Q: The target is the ASCH protein from the Streptococcus anginosus group: MNLIELSGKYPRAEVWAHPDEFPNLYDLTLRGVKQATSSWFEEYEKDKESLPKVGEVSIMLDRMENPSRALVMVTKEVLVRPFHQVTAEEAFLEGEGNRSLRDWQTIFGDYWRKTLPEEGLEF

The starting minibinder is: MSSRERASSLELDPDDDGGLDVSLIIDEDDDIEEAARILAIVREVLEANGYPVKRQQLIIRRSSLN

Backbone model:
Amino acid sequence: MNLIELSGKYPRAEVWAHPDEFPNLYDLTLRGVKQATSSWFEEYEKDKESLPKVGEVSIMLDRMENPSRALVMVTKEVLVRPFHQVTAEEAFLEGEGNRSLRDWQTIFGDYWRKTLPEEGLEF
Amino acid sequence: MSSRERASSLELDPDDDGGLDVSLIIDEDDDIEEAARILAIVREVLEANGYPVKRQQLIIRRSSLN
């Protein structure tokens, strides 16, 4: 399905970026190394937001402050699963660190252990 | 790190001529000049991917008392 067909089906989209503290994630995505991104499900419930839908389009900026580049992003798959059920294939597609499941668990576990309590949530 | 920060809402509407009408939706207290720059970036990336942008606009949401 091309972009015009997708926009006719899902006319609402969003413009977003990864936090500016992680500037390398845009380039990983541009190079095709990062093909997935993970978020904590309960944050959607807390913020009263719906999950992304397959076929939805978004525009990913290279940064929040003073952006200069962007990518067209299309949601191909949405998976909801417990942290410990993320697979090695999913971790590889996320493309962060050394792309192994063990490194994914370290990176994201450390991140969520720090950030979720700041929002009143538990890891 | 996979957190996302939302900058703005976007509407992409196909037109009858095979292009897109693009609307960037901002709040009334947002920086209009920055929004215009973001809209230009959005247009550029869409055109680079082969989708002509026929019209573009900023839409400002306002709170009002009723």

Where does it sit?

A: The binder's first strand pairs with the target strand running from Ala13 to Ala17. Binder Met1 rests against target Phe22, Ile107 and Tyr111, while a binder helix covers target Ile59 and Pro67 to Val72. Every structure and effect on binding here comes from computation, not experiment.

Q: What does L20Y do to binding?

A: Predicted binding is reduced. Binder Leu20, on the second strand, lies against target Ile4, and with tyrosine there is no reliable pose. The larger, more polar ring may suit that aliphatic contact poorly.

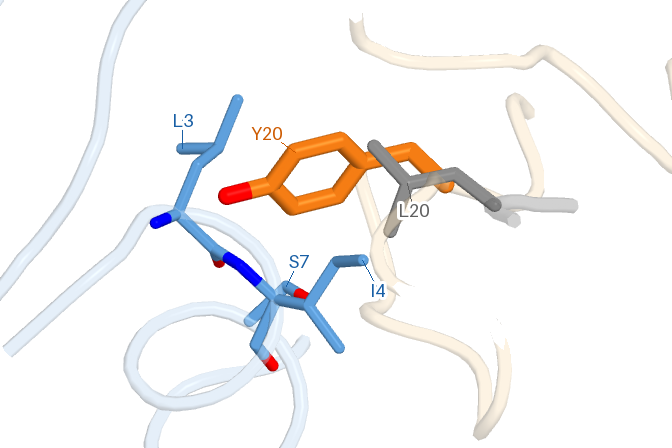
L20Y near target Leu3, Ile4 and Ser7, with the old side chain gray, the new one orange and target residues blue. Dashes in these pictures mark polar contacts in a single prediction; the discussion ignores those that don't recur across predictions.

Q: How does I38F compare with the running best?

A: It is predicted to underperform by a wide margin. Ile38, in the binder's helix, only grazes target Val15 and Pro67, yet the mutant cannot be placed with confidence. Light contact need not mean there is room for a rigid ring.

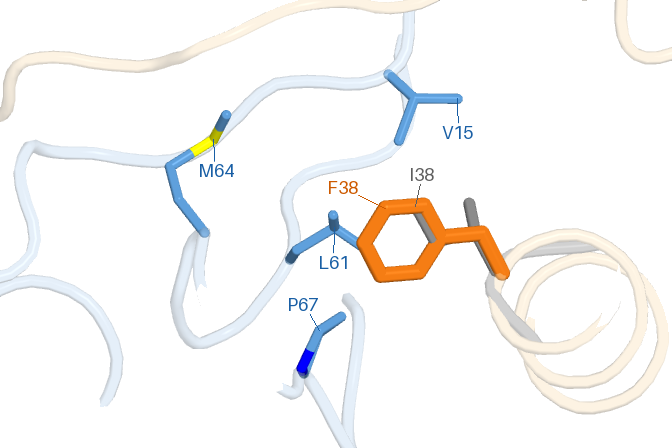
I38F near target Val15, Leu61, Met64 and Pro67.

Q: Which way does binding move with L10I, L12V and L46F?

A: Downward, in the prediction. Binder Leu10 and Leu12 make backbone hydrogen bonds with target Ala13 and Pro11, and both vanish as the pose shifts. Ile10 meets target Leu61, Val12 has no steady partner, and Phe46 in the helix presses on target Ile4 and Ile59, where leucine made little contact. The new packing may not repay the lost strand pairing.

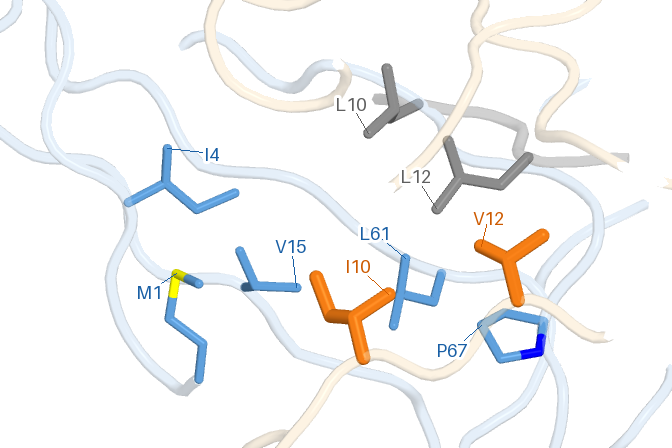
L10I and L12V with target Ile4, Val15, Leu61 and Pro67.

Q: Does E5L cost any binding?

A: Yes, a large loss is predicted. Binder Glu5 pairs its backbone with target Ala17 and touches Pro19 and Met64. Leucine removes a negative charge near target Glu21, yet leaves no dependable pose. Perhaps this strand position prefers a long side chain with a polar tip.

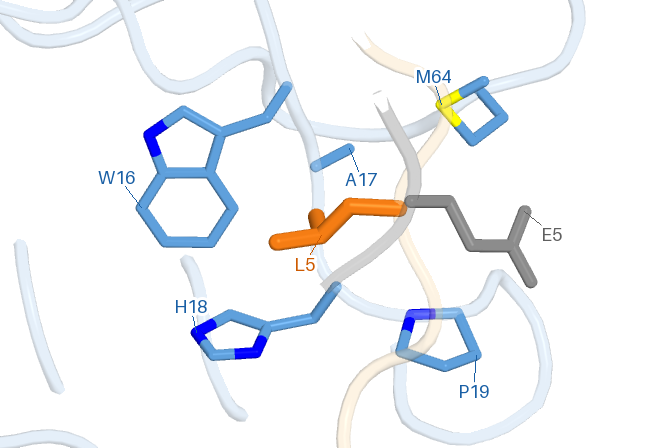
E5L near target Ala17, Pro19 and Met64.

Q: How would you characterise I41A?

A: Modelled binding is severely impaired. Ile41 reaches from the binder's helix to target Pro67, Ser68, Arg69 and Ala70. The mutant finds no convincing placement, plausibly because a methyl group is too short to cover that loop.

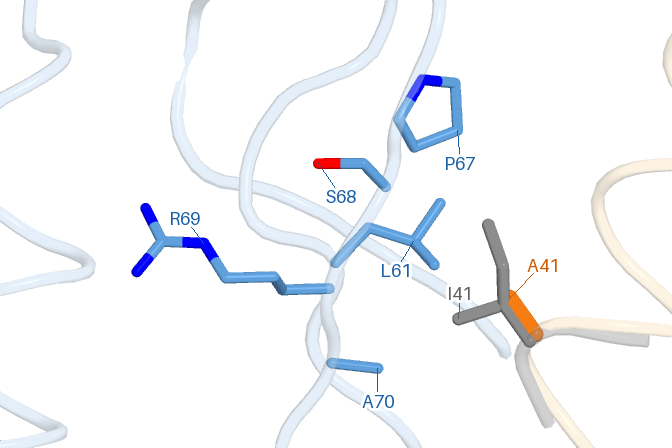
I41A beside target Pro67, Ser68, Arg69 and Ala70.

Q: Does M1Y gain or lose affinity?

A: It loses a great deal of predicted affinity. Binder Met1 nestles among target Phe22, Ile107 and Tyr111, with a backbone hydrogen bond to Glu96. Tyrosine leaves the pose uncertain, suggesting that this hydrophobic cluster accepts a flexible chain more readily than a broad ring.

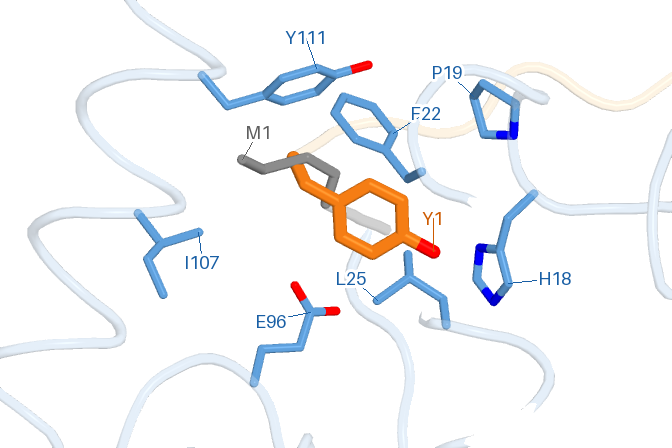
M1Y among target Phe22, Glu96, Ile107 and Tyr111.

Q: What follows from L10V, G18W and L20R together?

A: Predicted binding is essentially unaltered, so the starting design remains the running best. The pose is different, however. Binder residue 10 switches its backbone pairing from target Ala13 to Val15. On the second strand, residues 18 and 20 leave target Ile4: Trp18 lies against Pro67 and Ser68, and Arg20 hydrogen-bonds to the Pro67 backbone. One set of contacts seems to replace another of similar worth.

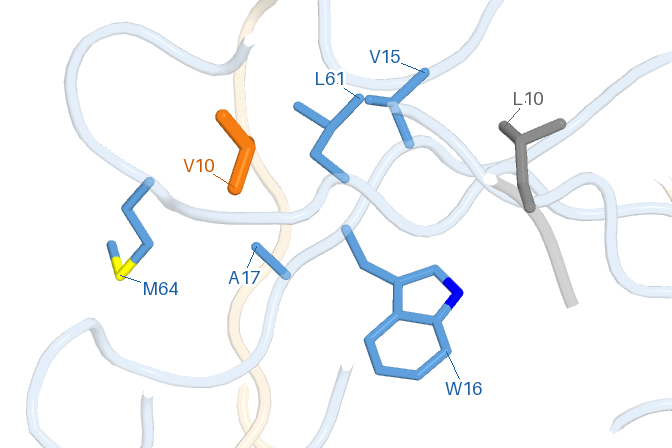
L10V with target Val15, Trp16, Ala17 and Leu61.

Q: How does V42L measure up?

A: It is expected to fall far short of the running best. Val42, in the binder's helix, sits on target Ile59, and leucine yields no trustworthy pose. Both are hydrophobic, so the extra length or different branching probably disturbs a close fit.

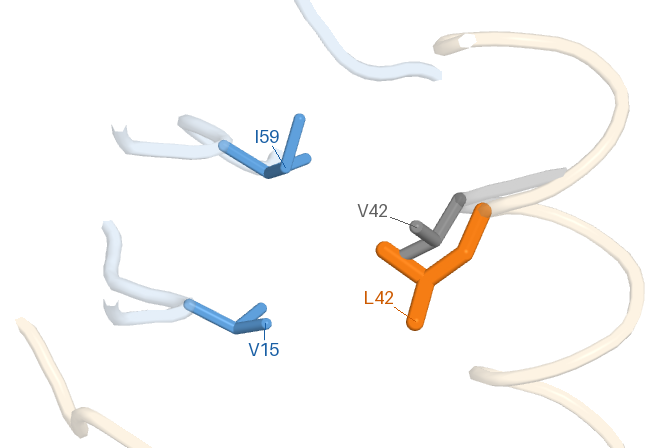
V42L near target Val15 and Ile59.

Q: In which direction do R6P, E11Q and Y51W take binding?

A: Predicted binding deteriorates. In the binder's strand, Pro6 still touches target Glu14 but lacks arginine's salt bridges to Glu14 and Glu49. Residue 11 skims target Pro11 and Arg12 either way. In the binder's loop, Trp51 stays against target Leu3 and Ile4 but loses tyrosine's hydrogen bond to the Leu3 backbone. Either polar loss could contribute.

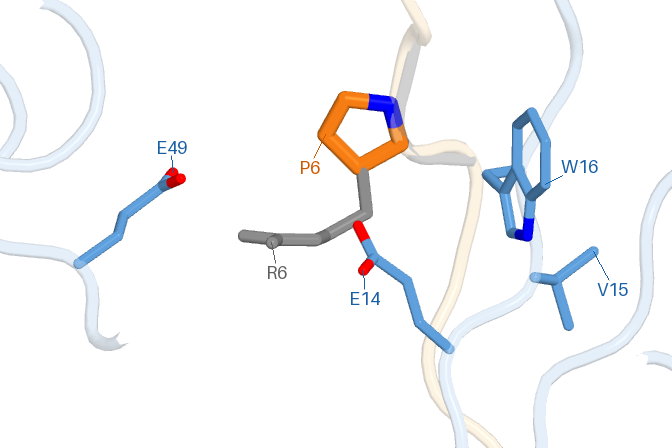
R6P near target Glu14, Trp16 and Glu49.

Q: Is there a price for R6E, P14Y and L46Q?

A: Yes, a heavy one in predicted binding, with no settled pose. Binder residue 6 turns negative where it paired with target Glu14 and Glu49, so repulsion is plausible. But the mutant also replaces Pro14, which lay on target Ile4, Ser7 and Gly8, and makes a lightly contacting helix residue polar, so the cause is not isolated.

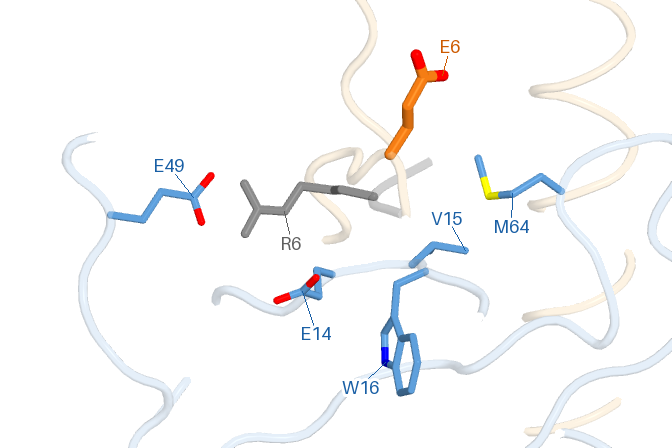
R6E with target Glu14, Trp16 and Glu49.

Q: What is the outcome of S8F?

A: Predicted binding improves, and this mutant becomes the running best. Binder residue 8 makes a backbone hydrogen bond with target Val15 both before and after, so the contacts do not explain the gain. Phenylalanine favors strand conformations more than serine does, which might steady the pairing.

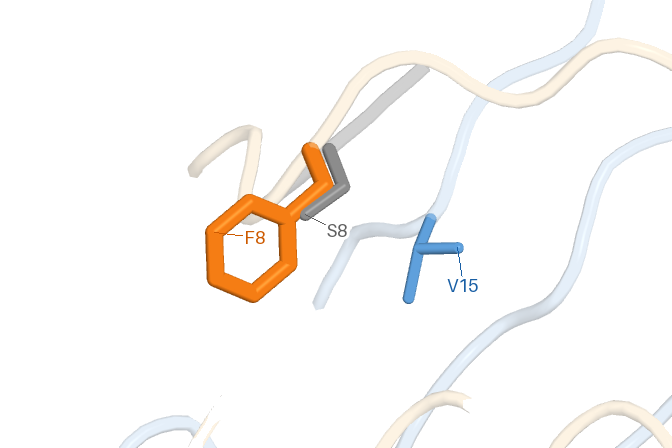
S8F beside target Val15.

Q: On top of S8F, do E5R, A7I and P14F raise or lower affinity?

A: They raise predicted affinity, and all three join the running best. Binder Arg5 keeps the contacts with target Ala17, Pro19 and Met64. Ile7 retains its backbone bond to target Val15 and its contact with Met64, while trading packing on Val15 for Trp16. Where Pro14 touched only target Ser7, Phe14 covers Leu6 to Gly8 and bonds to the Gly8 backbone.

Nearby, binder Leu12 pairs with target Tyr10, and binder Glu11 and Asp13 meet target Pro11 and Lys9, though binder Tyr51 leaves target Leu3. Replacing proline frees a backbone NH and may help extend the pairing, but no single substitution can take the credit.

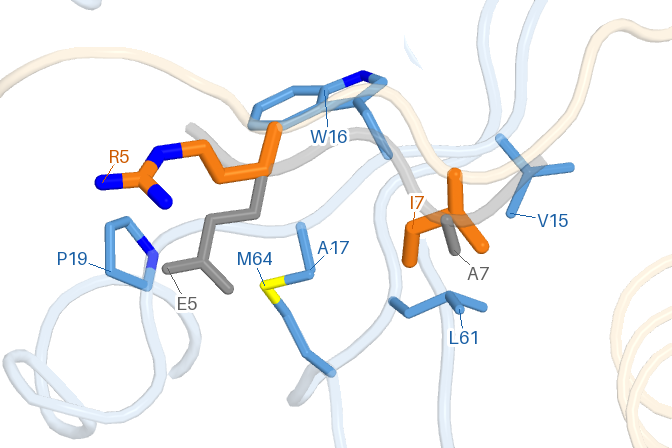
E5R and A7I with target Val15, Trp16, Ala17, Pro19 and Met64.

Q: What is the consequence of R4N?

A: Computed binding is reduced. Binder Arg4, just before the strand, forms a salt bridge with target Glu14 and leans on Trp16. The shorter, neutral asparagine holds no steady contact, the pose shifts, and binder Met1 loses its bond to target Glu96. Both reach and charge probably matter.

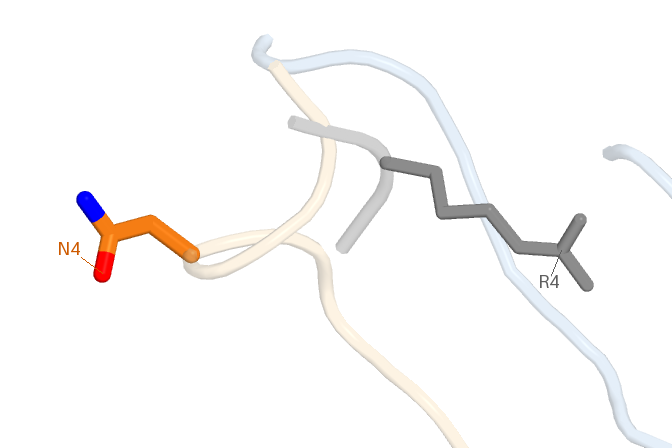
Close-up of the binder's R4N substitution.

Q: How do S2N, L10I and V42Y fare against the running best?

A: They are predicted to do far worse, and no clear pose emerges. Binder Ser2 only brushed the target around Ser38 and Phe108, Leu10 lay along target Ala13 to Val15, and Val42 met target Ile59. Crowding by Tyr42 would agree with V42L, although the other substitutions may contribute.

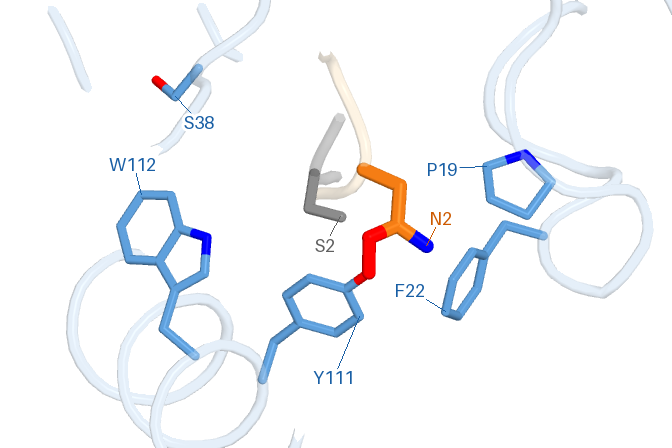
S2N near target Phe22, Ser38, Tyr111 and Trp112.

Q: Which way does R5L move binding?

A: Modelled binding goes down. The binder adopts another pose, in which residue 5 abandons target Ala17, Pro19 and Met64 for a backbone bond with Gln35 and contact with Met73. Leucine has now lost to both glutamate and arginine, which suggests that polarity matters here, whichever the charge.

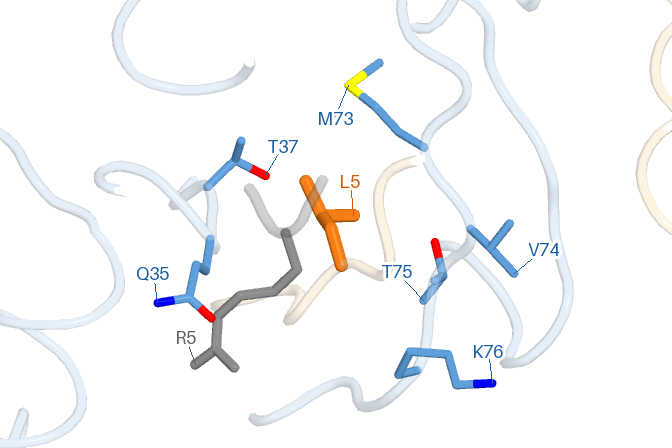
R5L with target Gln35, Thr37 and Met73.

Q: Does combining R5L, L10I and I41A cost anything?

A: Yes, the predicted loss is large. The binder sits differently, with Leu5 and Ile10 off the target strand and lacking stable partners, while residue 41 moves from target Pro67 and Ser68 to Leu6. This fits the separate results for R5L and I41A, leaving the share of L10I unknown.

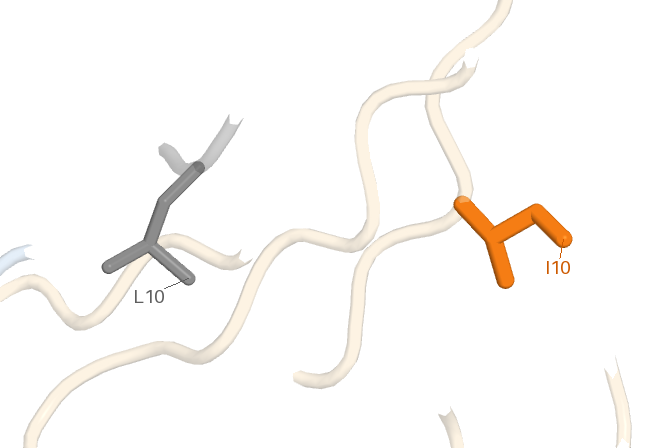
Close-up of the binder's L10I substitution.

Q: How would you describe the effect of S2Y?

A: Predicted binding is greatly impaired. Binder Ser2 lightly touches several target residues, including His18, Ser38, Phe108 and Trp112. Tyr2 instead meets target Ala36, Leu79 and Glu90 in a different pose, with a backbone bond to Leu79. The original niche may be too tight for a ring.

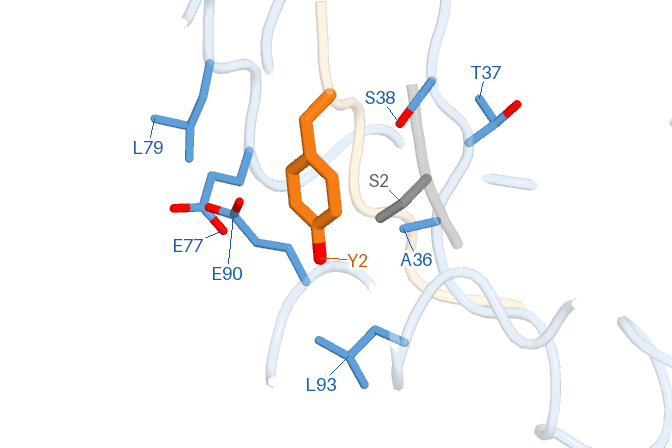
S2Y with target Ala36, Leu79 and Glu90.

Q: Is affinity gained or lost with I7A, L12A and V45Q?

A: Much predicted affinity is lost. Binder Ala7 keeps its backbone bond to target Val15 but gives up Trp16 and Met64, and Ala12 loses target Tyr10. Helix residue 45 leaves the patch of target Ile59, Ala70, Leu71 and Val72 to hydrogen-bond with the Pro11 and Ala13 backbones. As the pose shifts, binder Phe8 and Leu10 also lose their pairing. Less hydrophobic packing may be letting the strand slip.

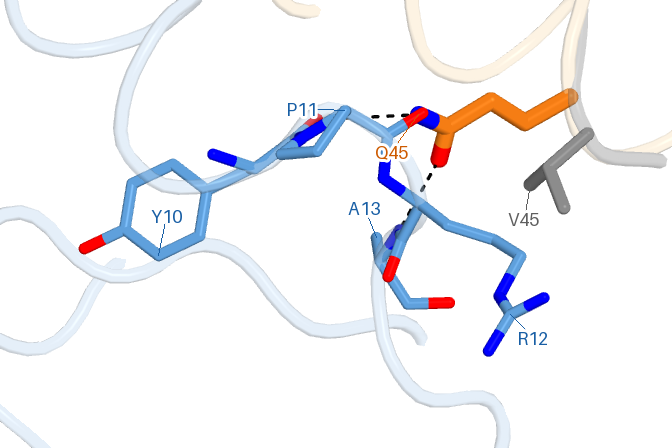
V45Q near target Tyr10, Pro11, Arg12 and Ala13.

Q: What do F8L, I41Q and V45S do to binding?

A: It is sharply reduced in the prediction, with no credible pose. The mutant replaces binder Phe8, which paired with target Val15. It also puts polar groups where the helix met target Pro67 and Ser68 and the Ile59 patch. Burying such groups is probably costly, though the three effects cannot be separated.

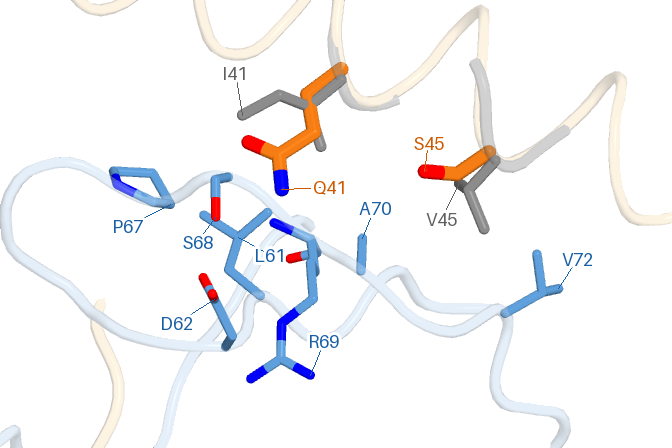
I41Q and V45S near target Pro67, Ser68, Ala70 and Val72.

Q: Which design is best overall?

A: The one carrying E5R, A7I, S8F and P14F, which is predicted to bind far better than the start and has a confidently modelled interface. Its sequence is: MSSRRRIFSLELDFDDDGGLDVSLIIDEDDDIEEAARILAIVREVLEANGYPVKRQQLIIRRSSLN

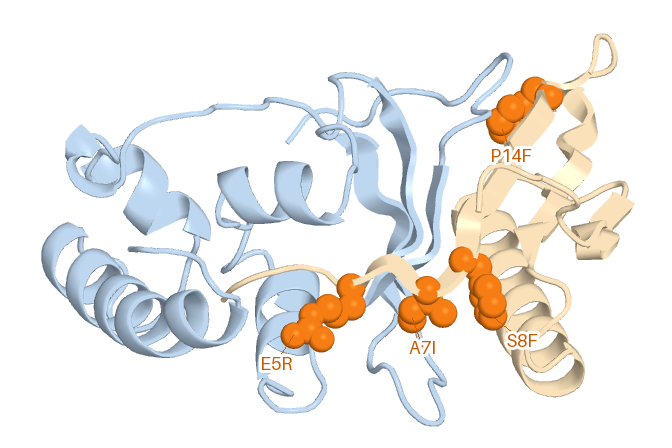
The final complex, with the target pale blue, the binder pale orange and side chains that differ from the start as orange spheres.

Q: What does this target want from a binder?

A: The predictions favor a long paired strand, with binder residues 5, 7, 8, 10, 12 and 14 bonding to the target backbone between Gly8 and Ala17. They favor phenylalanine at 8 and, as a set, Arg5, Ile7 and Phe14. Ahead of the strand, they prefer flexible Met1 in the target's aromatic cluster, a small residue at 2, and a long, positive side chain at 4 facing target Glu14. On the binder's helix, they favor aliphatic Ile38, Ile41, Val42 and Val45 over target Ile59, Leu61 and Pro67 to Val72.

They disfavor tyrosine at binder positions 1, 2 and 20, leucine at 5, extra bulk at 38 and 42, and shorter side chains at 4 and 41. Less certainly, since the evidence comes from combined substitutions, they also argue against removing Arg6 or making position 45 polar.